# Reading an Antibody Interface on a DUF488 Protein

The starting design is an antibody Fv that sits across a stretch of loop and the neighboring helices of a DUF488 domain-containing protein.

Target sequence: MFKIKRVYDTPSKDDGFRVLVDRIWPRGLSKETARIDLWLREIAPSAGLRKWFGHDPAKWPTFKTRYEKELDSKSALIEELLTLEKNYGIVTLVYGARDTEHNNAVVLKEYLETRKKGRSLNNCSSH

Starting design: VH: QVQLVQSGAEVKKPGASVKVSCKASGYTFTDYYMSWVRQAPGQGLEWMGVIWTDGDTDYAQKLQGRVTMTTDTSTSTAYMELRSLRSDDTAVYYCARLFISTMDVWGQGTTVTVSS VL: DIQMTQSPSSLSASVGDRVTITCRASEDVIKQLSWYQQKPGKAPKLLIYAASRLHTGVPSRFSGSGSGTDFTLTISSLQPEDFATYYCQQSFLTYTFGQGTKLEIK

A model of the two together, with the target as the first chain:
Amino acid sequence: MFKIKRVYDTPSKDDGFRVLVDRIWPRGLSKETARIDLWLREIAPSAGLRKWFGHDPAKWPTFKTRYEKELDSKSALIEELLTLEKNYGIVTLVYGARDTEHNNAVVLKEYLETRKKGRSLNNCSSH
Amino acid sequence: QVQLVQSGAEVKKPGASVKVSCKASGYTFTDYYMSWVRQAPGQGLEWMGVIWTDGDTDYAQKLQGRVTMTTDTSTSTAYMELRSLRSDDTAVYYCARLFISTMDVWGQGTTVTVSS
Amino acid sequence: DIQMTQSPSSLSASVGDRVTITCRASEDVIKQLSWYQQKPGKAPKLLIYAASRLHTGVPSRFSGSGSGTDFTLTISSLQPEDFATYYCQQSFLTYTFGQGTKLEIK
């Protein structure tokens, strides 16, 4: 199961394996308080895409499409996240953005769930 | 086979520049990032920097202003240029593919000698 | 920059020995710590990433542990091919290496 959670929200045992998916460490948050198990900055949106988006909700549909395209070039990182989810049961994608509905973790979770479904179908139908 | 093949050895004078190439094969070049590491004779490994997919870079603080890392996606090649060379820049220079912030595939190394 | 200090700087051991090498970070790097093996005249090879995850093809006699500032690489039963220099590397902020630990035949 993949979850998403804002890094400034209190960590819980129900979060499972906690992966920070931002390029930049959360401001004003200690490593002890954040309880991040893995900082996977390579999966974050490119600097150009993040700057262009600028947290503008009007740009959300285009940001989502462009970030999904970037993720198409990150298959090894996607496979690692799927492996972590298999091993730990729960992986929480942790993000810093204030907007809980229009952020990179929302897009990444949806992308991972789609790949998980495709991976399951290939395993069943092929063999 | 995943492979990184670097350009040949270089001999330079102080004040010159060197540009080392690193050609990738056996994987989709744009799927990974590239880092550069050097090793002076008899010394340990020194991280130089990383180039991200969009041409964004992070450099080691001591090399800021002297190093430039680029890629050419049409040839699957990464480049590292070090300017204003000094004798203490004599080292083996490695390119290394980045995976989960670690270097899982390394080039064979390029010896750069800086002497007068 | 985060400084990485390895201990010992060198050690001698015999085939079959259990060997431990430690790495200390100057600040908390969570689990962003990797271990590399380097033989003379060759590029380094990745052994361990994310503090404890074994890289593909690395023998199971290698293991890593730790989080935060203190990390350990263990070789459970030393083999002839394990005589090399070992480096830790943090990847939390920048990508600094330890100074290395040279493992020699006793």
């Amino acid at each position: 199961m993949f979850k998403i959670k804002r890094v400034y929200d209190t960590p819980s045992k129900d979060d499972g394996f906690r992966v920070l998916v931002d390029r930049i460490w959360p401001r004003g948050l200690s490593k002890e308080t954040a309880r991040i198990d893995l900082w996977l900055r390579e999966i974050a949106p490119s600097a150009g895409l993040r700057k262009w988006f600028g947290h503008d909700p009007a740009k959300w549909p285009t940001f989502k499409t462009r970030y999904e395209k970037e993720l198409d070039s990150k298959s090894a990182l996607i496979e690692e996240l799927l492996t972590l989810e298999k091993n730990y049961g729960i992986v929480t994608l942790v993000y810093g953005a204030r907007d809980t509905e229009h952020n990179n973790a929302v897009v990444l979770k949806e992308y991972l769930e789609t790949r998980k479904k495709g991976r399951s179908l290939n395993n069943c139908s092929s063999h | 086979q995943v492979q990184l093949v670097q350009s040949g050895a270089e001999v330079k004078k102080p004040g010159a520049s060197v540009k080392v190439s690193c050609k990738a094969s056996g994987y989709t070049f744009t799927d990974y990032y590239m880092s550069w590491v050097r090793q002076a004779p008899g010394q340990g490994l020194e991280w130089m920097g990383v180039i991200w997919t969009d041409g964004d870079t992070d450099y080691a603080q001591k090399l800021q202003g002297r190093v430039t890392m680029t890629t050419d996606t049409s040839t699957s090649t990464a480049y590292m240029e070090l300017r204003s060379l000094r004798s203490d820049d004599t080292a083996v220079y490695y390119c290394a593919r980045l995976f989960i912030s670690t270097m899982d595939v390394w080039g064979q190394g390029t010896t750069v000698t800086v002497s007068s | 920059d985060i400084q990485m200090t390895q201990s010992p700087s060198s050690l001698s051991a015999s085939v079959g020995d259990r060997v431990t090498i430690t790495c200390r970070a100057s600040e908390d790097v969570i689990k962003q710590l990797s271990w590399y093996q380097q033989k003379p005249g060759k590029a380094p090879k990745l052994l361990i990433y994310a503090a404890s995850r074994l890289h593909t093809g690395v023998p199971s006699r290698f293991s890593g542990s730790g989080s935060g500032t203190d990390f350990t690489l263990t070789i459970s039963s030393l083999q002839p091919e394990d005589f090399a220099t070992y480096y830790c590397q943090q990847s939390f902020l920048t990508y600094t290496f330890g100074q290395g630990t040279k493992l020699e035949i006793k």

Residues are numbered sequentially along each chain, not by an antibody convention. Heavy-chain CDR-H3 lies against target L38, L40 and E42, with CDR-H2 beside target R23. Light-chain CDR-L1 and CDR-L3 cover target W25, K31, I36 and W39, while CDR-L2 reaches target E80.

All structures and outcomes here are computed predictions, untested by experiment. Each variant is compared with the working design, the best one so far.

## The CDR-H1 rim and the CDR-L1 loop

Put simply, heavy-chain D31I with light-chain L93V is predicted to make the binder hold the target less tightly. Isoleucine touches target S73 as aspartate did, and valine only grazes target W39 and R41. Elsewhere, heavy-chain I100 loses its backbone hydrogen bond to target E42, and light-chain K31 its salt bridge to target D37. These indirect losses may matter, but neither edit can be singled out, and both are dropped.

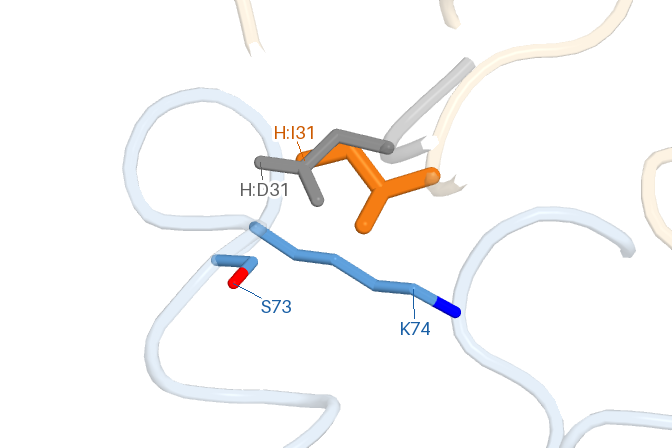
Heavy-chain D31I near target S73 and K74, with the old side chain in gray (overlaid on the new pose), the new one in orange and target residues in blue. The close-ups each come from a single predicted structure, whose polar contacts are dashed; the description keeps to bonds found in a majority of the models.

Predicted binding, given light-chain Q32N, rises. Both amides lie against target W39 and hydrogen-bond to its backbone, but asparagine is one methylene shorter. Around it, light-chain I30 trades target K31 for D37 and L38, and light-chain K31 meets target F17 while giving up its salt bridge. The shorter reach probably lets the loop settle better. Q32N enters the working design.

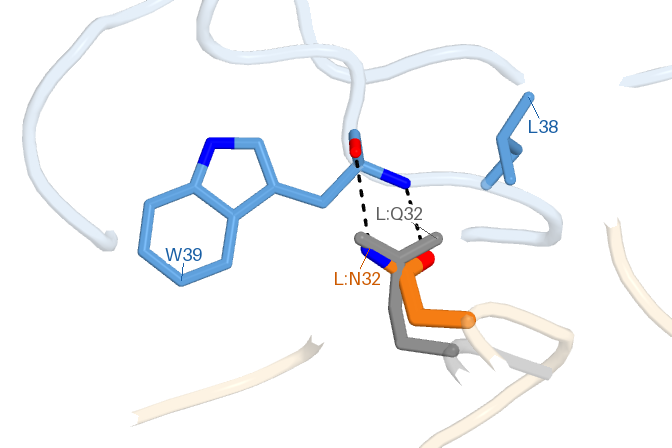
Light-chain Q32N beside target L38 and W39.

Taken together, light-chain K31R and R53F appear binding-neutral in the prediction. Arginine preserves the lysine's contact with target F17 and its backbone hydrogen bond to D37. Phenylalanine forfeits the salt bridge to target E80 but keeps L84 and adds Y88, so nonpolar contact may offset the lost charge pair. Neither edit is kept.

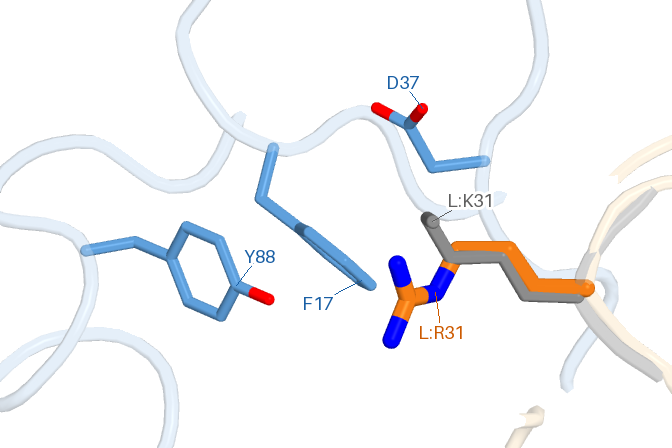
Light-chain K31R with target F17, D37 and Y88.

## The patch at target W25 and I36

When heavy-chain D56E and light-chain I30L are introduced, predicted binding improves. Glutamate maintains the salt bridge to target R23. Isoleucine lay along target I36 through W39, whereas leucine, branching farther from the backbone, reaches W25, K31 and I36. An indole ring and a lysine's hydrocarbon stem plausibly suit leucine, though the pair shares the credit. Both edits are carried forward.

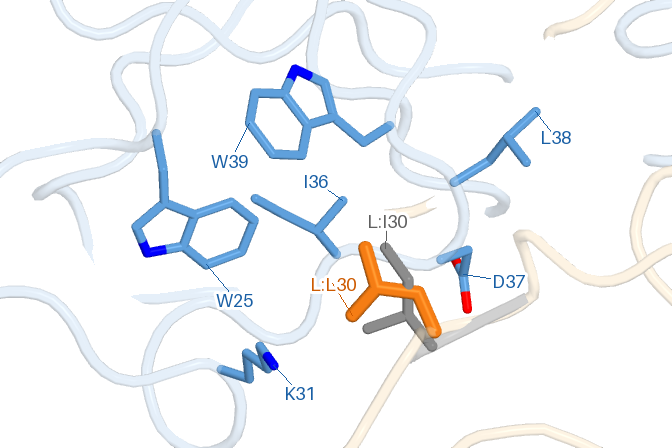
Light-chain I30L among target W25, K31 and I36 through W39.

Heavy-chain S101R with light-chain L30S is predicted to make the binder hold far less tightly. Arginine replaces serine's hydrogen bonds to target E42 with a salt bridge and also bonds to the W39 backbone. At light-chain position 30, the small serine leaves target W25 and K31 and merely brushes I36 and D37. The vacated patch, the added positive charge or both could be responsible. The pair is discarded.

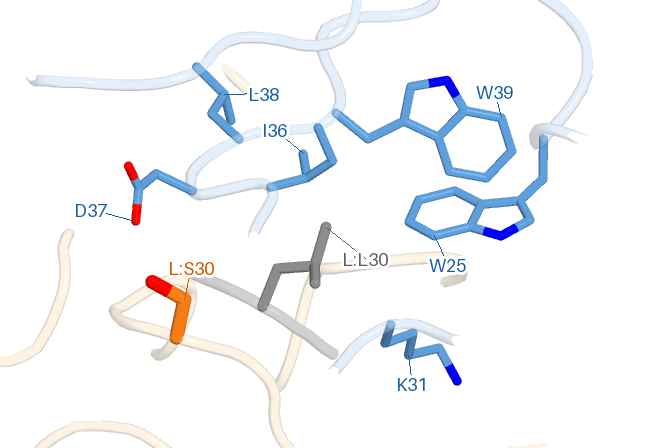
Light-chain L30S with target W25, K31 and I36 through W39.

Computed binding, given heavy-chain Y32W and light-chain L30D, drops sharply. Tryptophan rests on target A76 just as tyrosine did. Aspartate retains only target I36 and brings a charge to a largely nonpolar spot. With both polar replacements faring badly, position 30 seems to need a hydrophobic side chain, although neither was tested alone. The working design is unchanged.

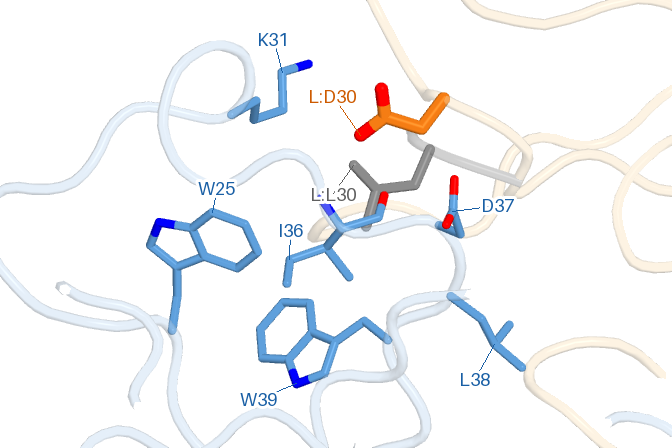
Light-chain L30D with target W25, K31 and I36 through W39.

## The light chain from target E80 to W39

Taken on its own, light-chain Y49S appears to strongly disfavor binding in the model. This framework tyrosine lies against target E80 and hydrogen-bonds to it, while serine makes no steady contact. Serine also has a hydroxyl, so the ring's reach and surface are probably what count. Tyrosine stays.

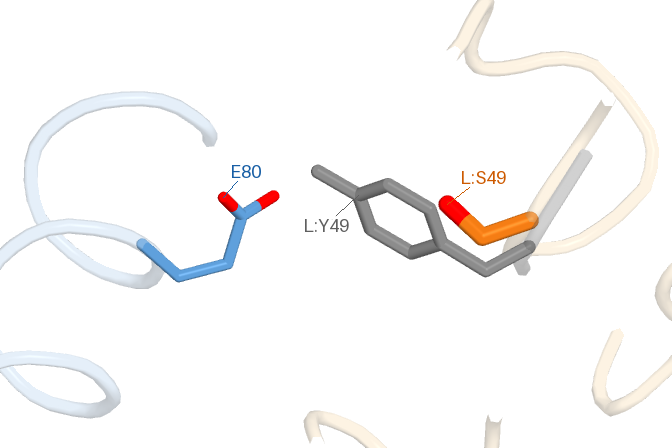
Light-chain Y49S and target E80.

When light-chain K31V and Y95Q are introduced, predicted binding is greatly weakened. Valine keeps the backbone hydrogen bond to target D37 but swaps contact with F17 and D37 for L38. Glutamine loses the tyrosine's faint touch on target R41, and light-chain F92 loses its backbone bond to R41. Position 31 may need a long side chain, or Y95 may brace its loop. Both edits are dropped.

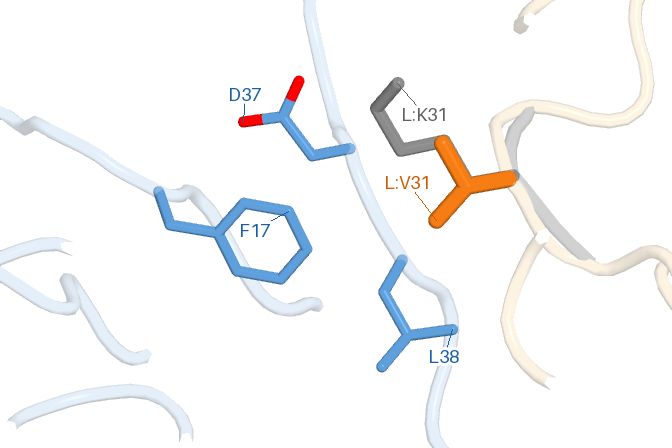
Light-chain K31V near target F17, D37 and L38.

Reverting with light-chain L30I and N32Q makes the modelled binder hold less tightly. Isoleucine touches target I36 and L38 but misses W25 and K31, while glutamine still bonds to the W39 backbone. Backbone bonds from light-chain K31 to target D37 and from light-chain F92 to target R41 disappear, suggesting that these small changes affect how the loops sit. Leucine and asparagine remain.

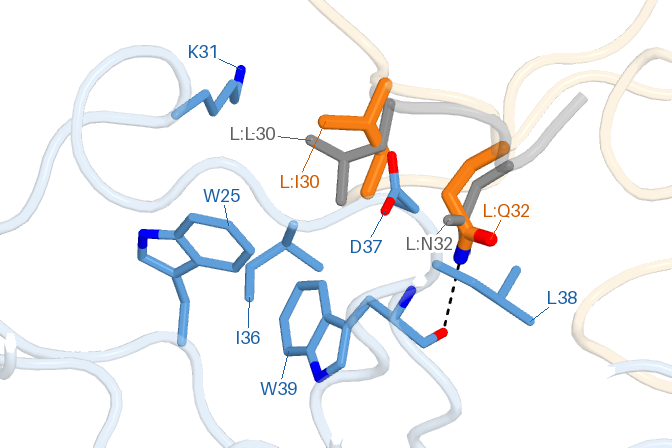
Light-chain L30I and N32Q with target W25, K31 and I36 through W39.

## The heavy chain around target E42 and R23

Predicted binding, given heavy-chain D31S and S101Q, stays level. The new serine adds a hydrogen bond to the backbone of target S73. Glutamine loses the side-chain bond to target E42 but keeps the backbone one, and extends to the W39 and R41 backbone. A longer neutral residue seems to fit at position 101, though added contacts bring no net gain. Neither edit is adopted.

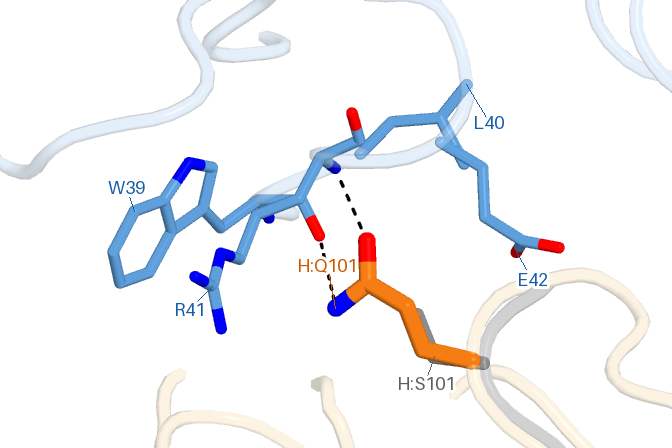
Heavy-chain S101Q along target W39, L40, R41 and E42.

As a pair, heavy-chain Y33E and I100V appear to favor binding in the prediction. Glutamate still touches target E42, now a like charge, but forms a salt bridge with K74. Valine keeps target L40, gives up L77 and E80, and gains a backbone bond to E42. Heavy-chain D54 and E56 also gain salt bridges to target R23 and K51, respectively. These gains seem to outweigh the repulsion, and both edits join the working design.

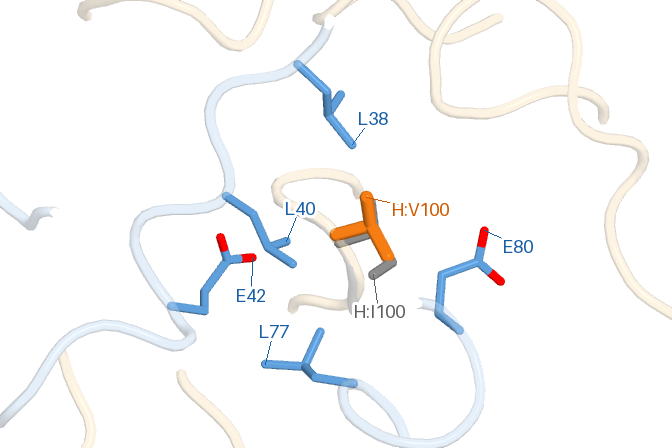
Heavy-chain I100V with target L38, L40, E42, L77 and E80.

When heavy-chain E56K is introduced, predicted binding is essentially unchanged. The charge reversal removes salt bridges to target R23 and K51, leaving contact with A47. Those bridges evidently contribute little, perhaps because water competes for the charges. Glutamate is retained.

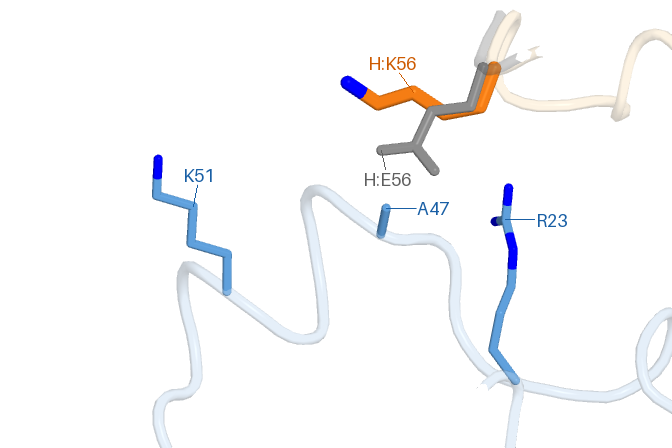
Heavy-chain E56K near target R23, A47 and K51.

## Along target W39, E42 and E80

Light-chain N32R with F92Y is predicted to make the binder hold far less tightly. Both original residues lie against target W39, and phenylalanine also meets W25 and K31. Crowding is conceivable, but the variant cannot be placed reliably on the target, so its contacts offer no explanation. It is set aside.

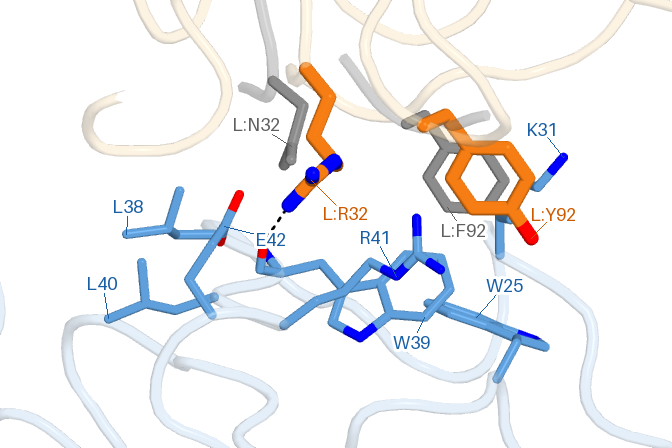
Light-chain F92Y and N32R with target W25, K31 and L38 through E42.

Computed binding, given heavy-chain V100N and light-chain D28E, drops. Asparagine still touches target L40 but loses the backbone bond to E42, and an amide is probably a poorer partner for leucine. Glutamate preserves aspartate's contacts with target K31, although light-chain L30 slips off that lysine. Neither edit is kept.

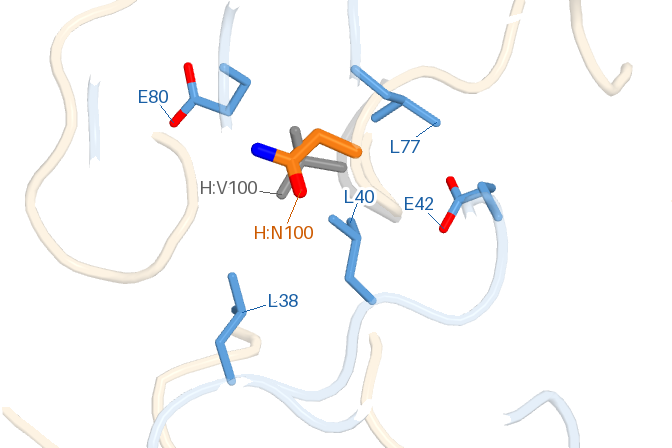
Heavy-chain V100N with target L38, L40, E42, L77 and E80.

In combination, heavy-chain D31Y and light-chain R53E appear to disfavor binding in the model. Tyrosine loses the hydrogen bond to target S73. Glutamate reaches target L84 and N87 but puts a like charge where arginine paired with E80. Since a variant with phenylalanine here held level, repulsion is a likelier cost than the missing bridge alone, though D31Y may contribute. Both are dropped.

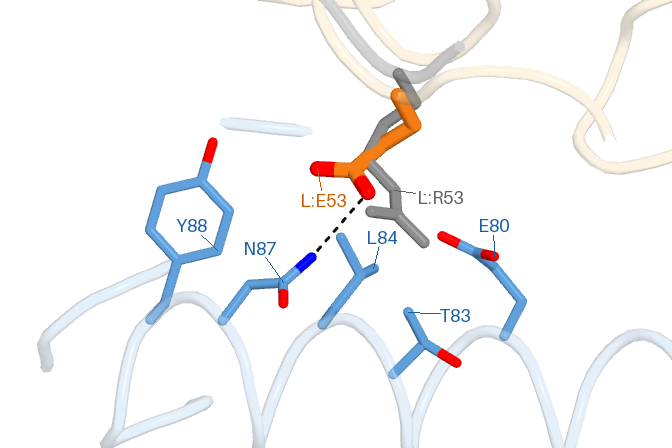
Light-chain R53E near target E80, T83, L84, N87 and Y88.

When heavy-chain S101K is introduced, predicted binding is greatly weakened. Lysine bonds to the target W39 backbone but loses serine's side-chain bond to E42, and neighboring heavy-chain V100 loses its hold on target L40 and E42. The glutamine variant held level while the arginine variant also fell sharply, so positive charge seems more troublesome here than length alone. Serine stays.

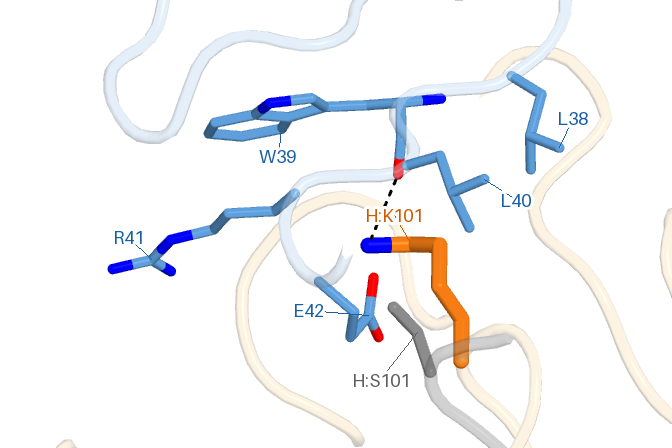
Heavy-chain S101K along target L38 through E42.

## The resulting interface

The best design carries heavy-chain Y33E, D56E and I100V with light-chain I30L and Q32N. It is predicted to bind far better than the start, with a confidently modelled interface.

Final design: VH: QVQLVQSGAEVKKPGASVKVSCKASGYTFTDYEMSWVRQAPGQGLEWMGVIWTDGETDYAQKLQGRVTMTTDTSTSTAYMELRSLRSDDTAVYYCARLFVSTMDVWGQGTTVTVSS VL: DIQMTQSPSSLSASVGDRVTITCRASEDVLKNLSWYQQKPGKAPKLLIYAASRLHTGVPSRFSGSGSGTDFTLTISSLQPEDFATYYCQQSFLTYTFGQGTKLEIK

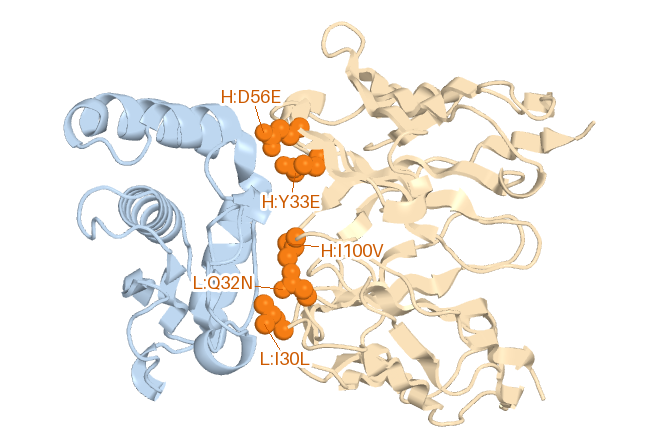
The final complex, with the target in pale blue, the binder in pale orange and side chains that differ from the start as orange spheres.

On the light chain, the predictions favor leucine at position 30 against target W25, K31 and I36, a compact asparagine at 32 bonding to the W39 backbone, and tyrosine at 49 against E80. They also support keeping F92 beside target W39 and a long basic residue at 31 beside target F17.

On the heavy chain, they favor a small hydrophobic residue at 100 against target L40 and a neutral polar residue at 101 bonding to E42. Glutamate at 33, paired with target K74, is favored alongside valine at 100, while position 56 accepts either charge.

The predictions argue most directly against shrinking light-chain Y49 to serine or placing lysine at heavy-chain 101. Paired edits also caution against polar residues at light-chain 30, an acid at light-chain 53 and bulky hydrophobic residues at heavy-chain 31.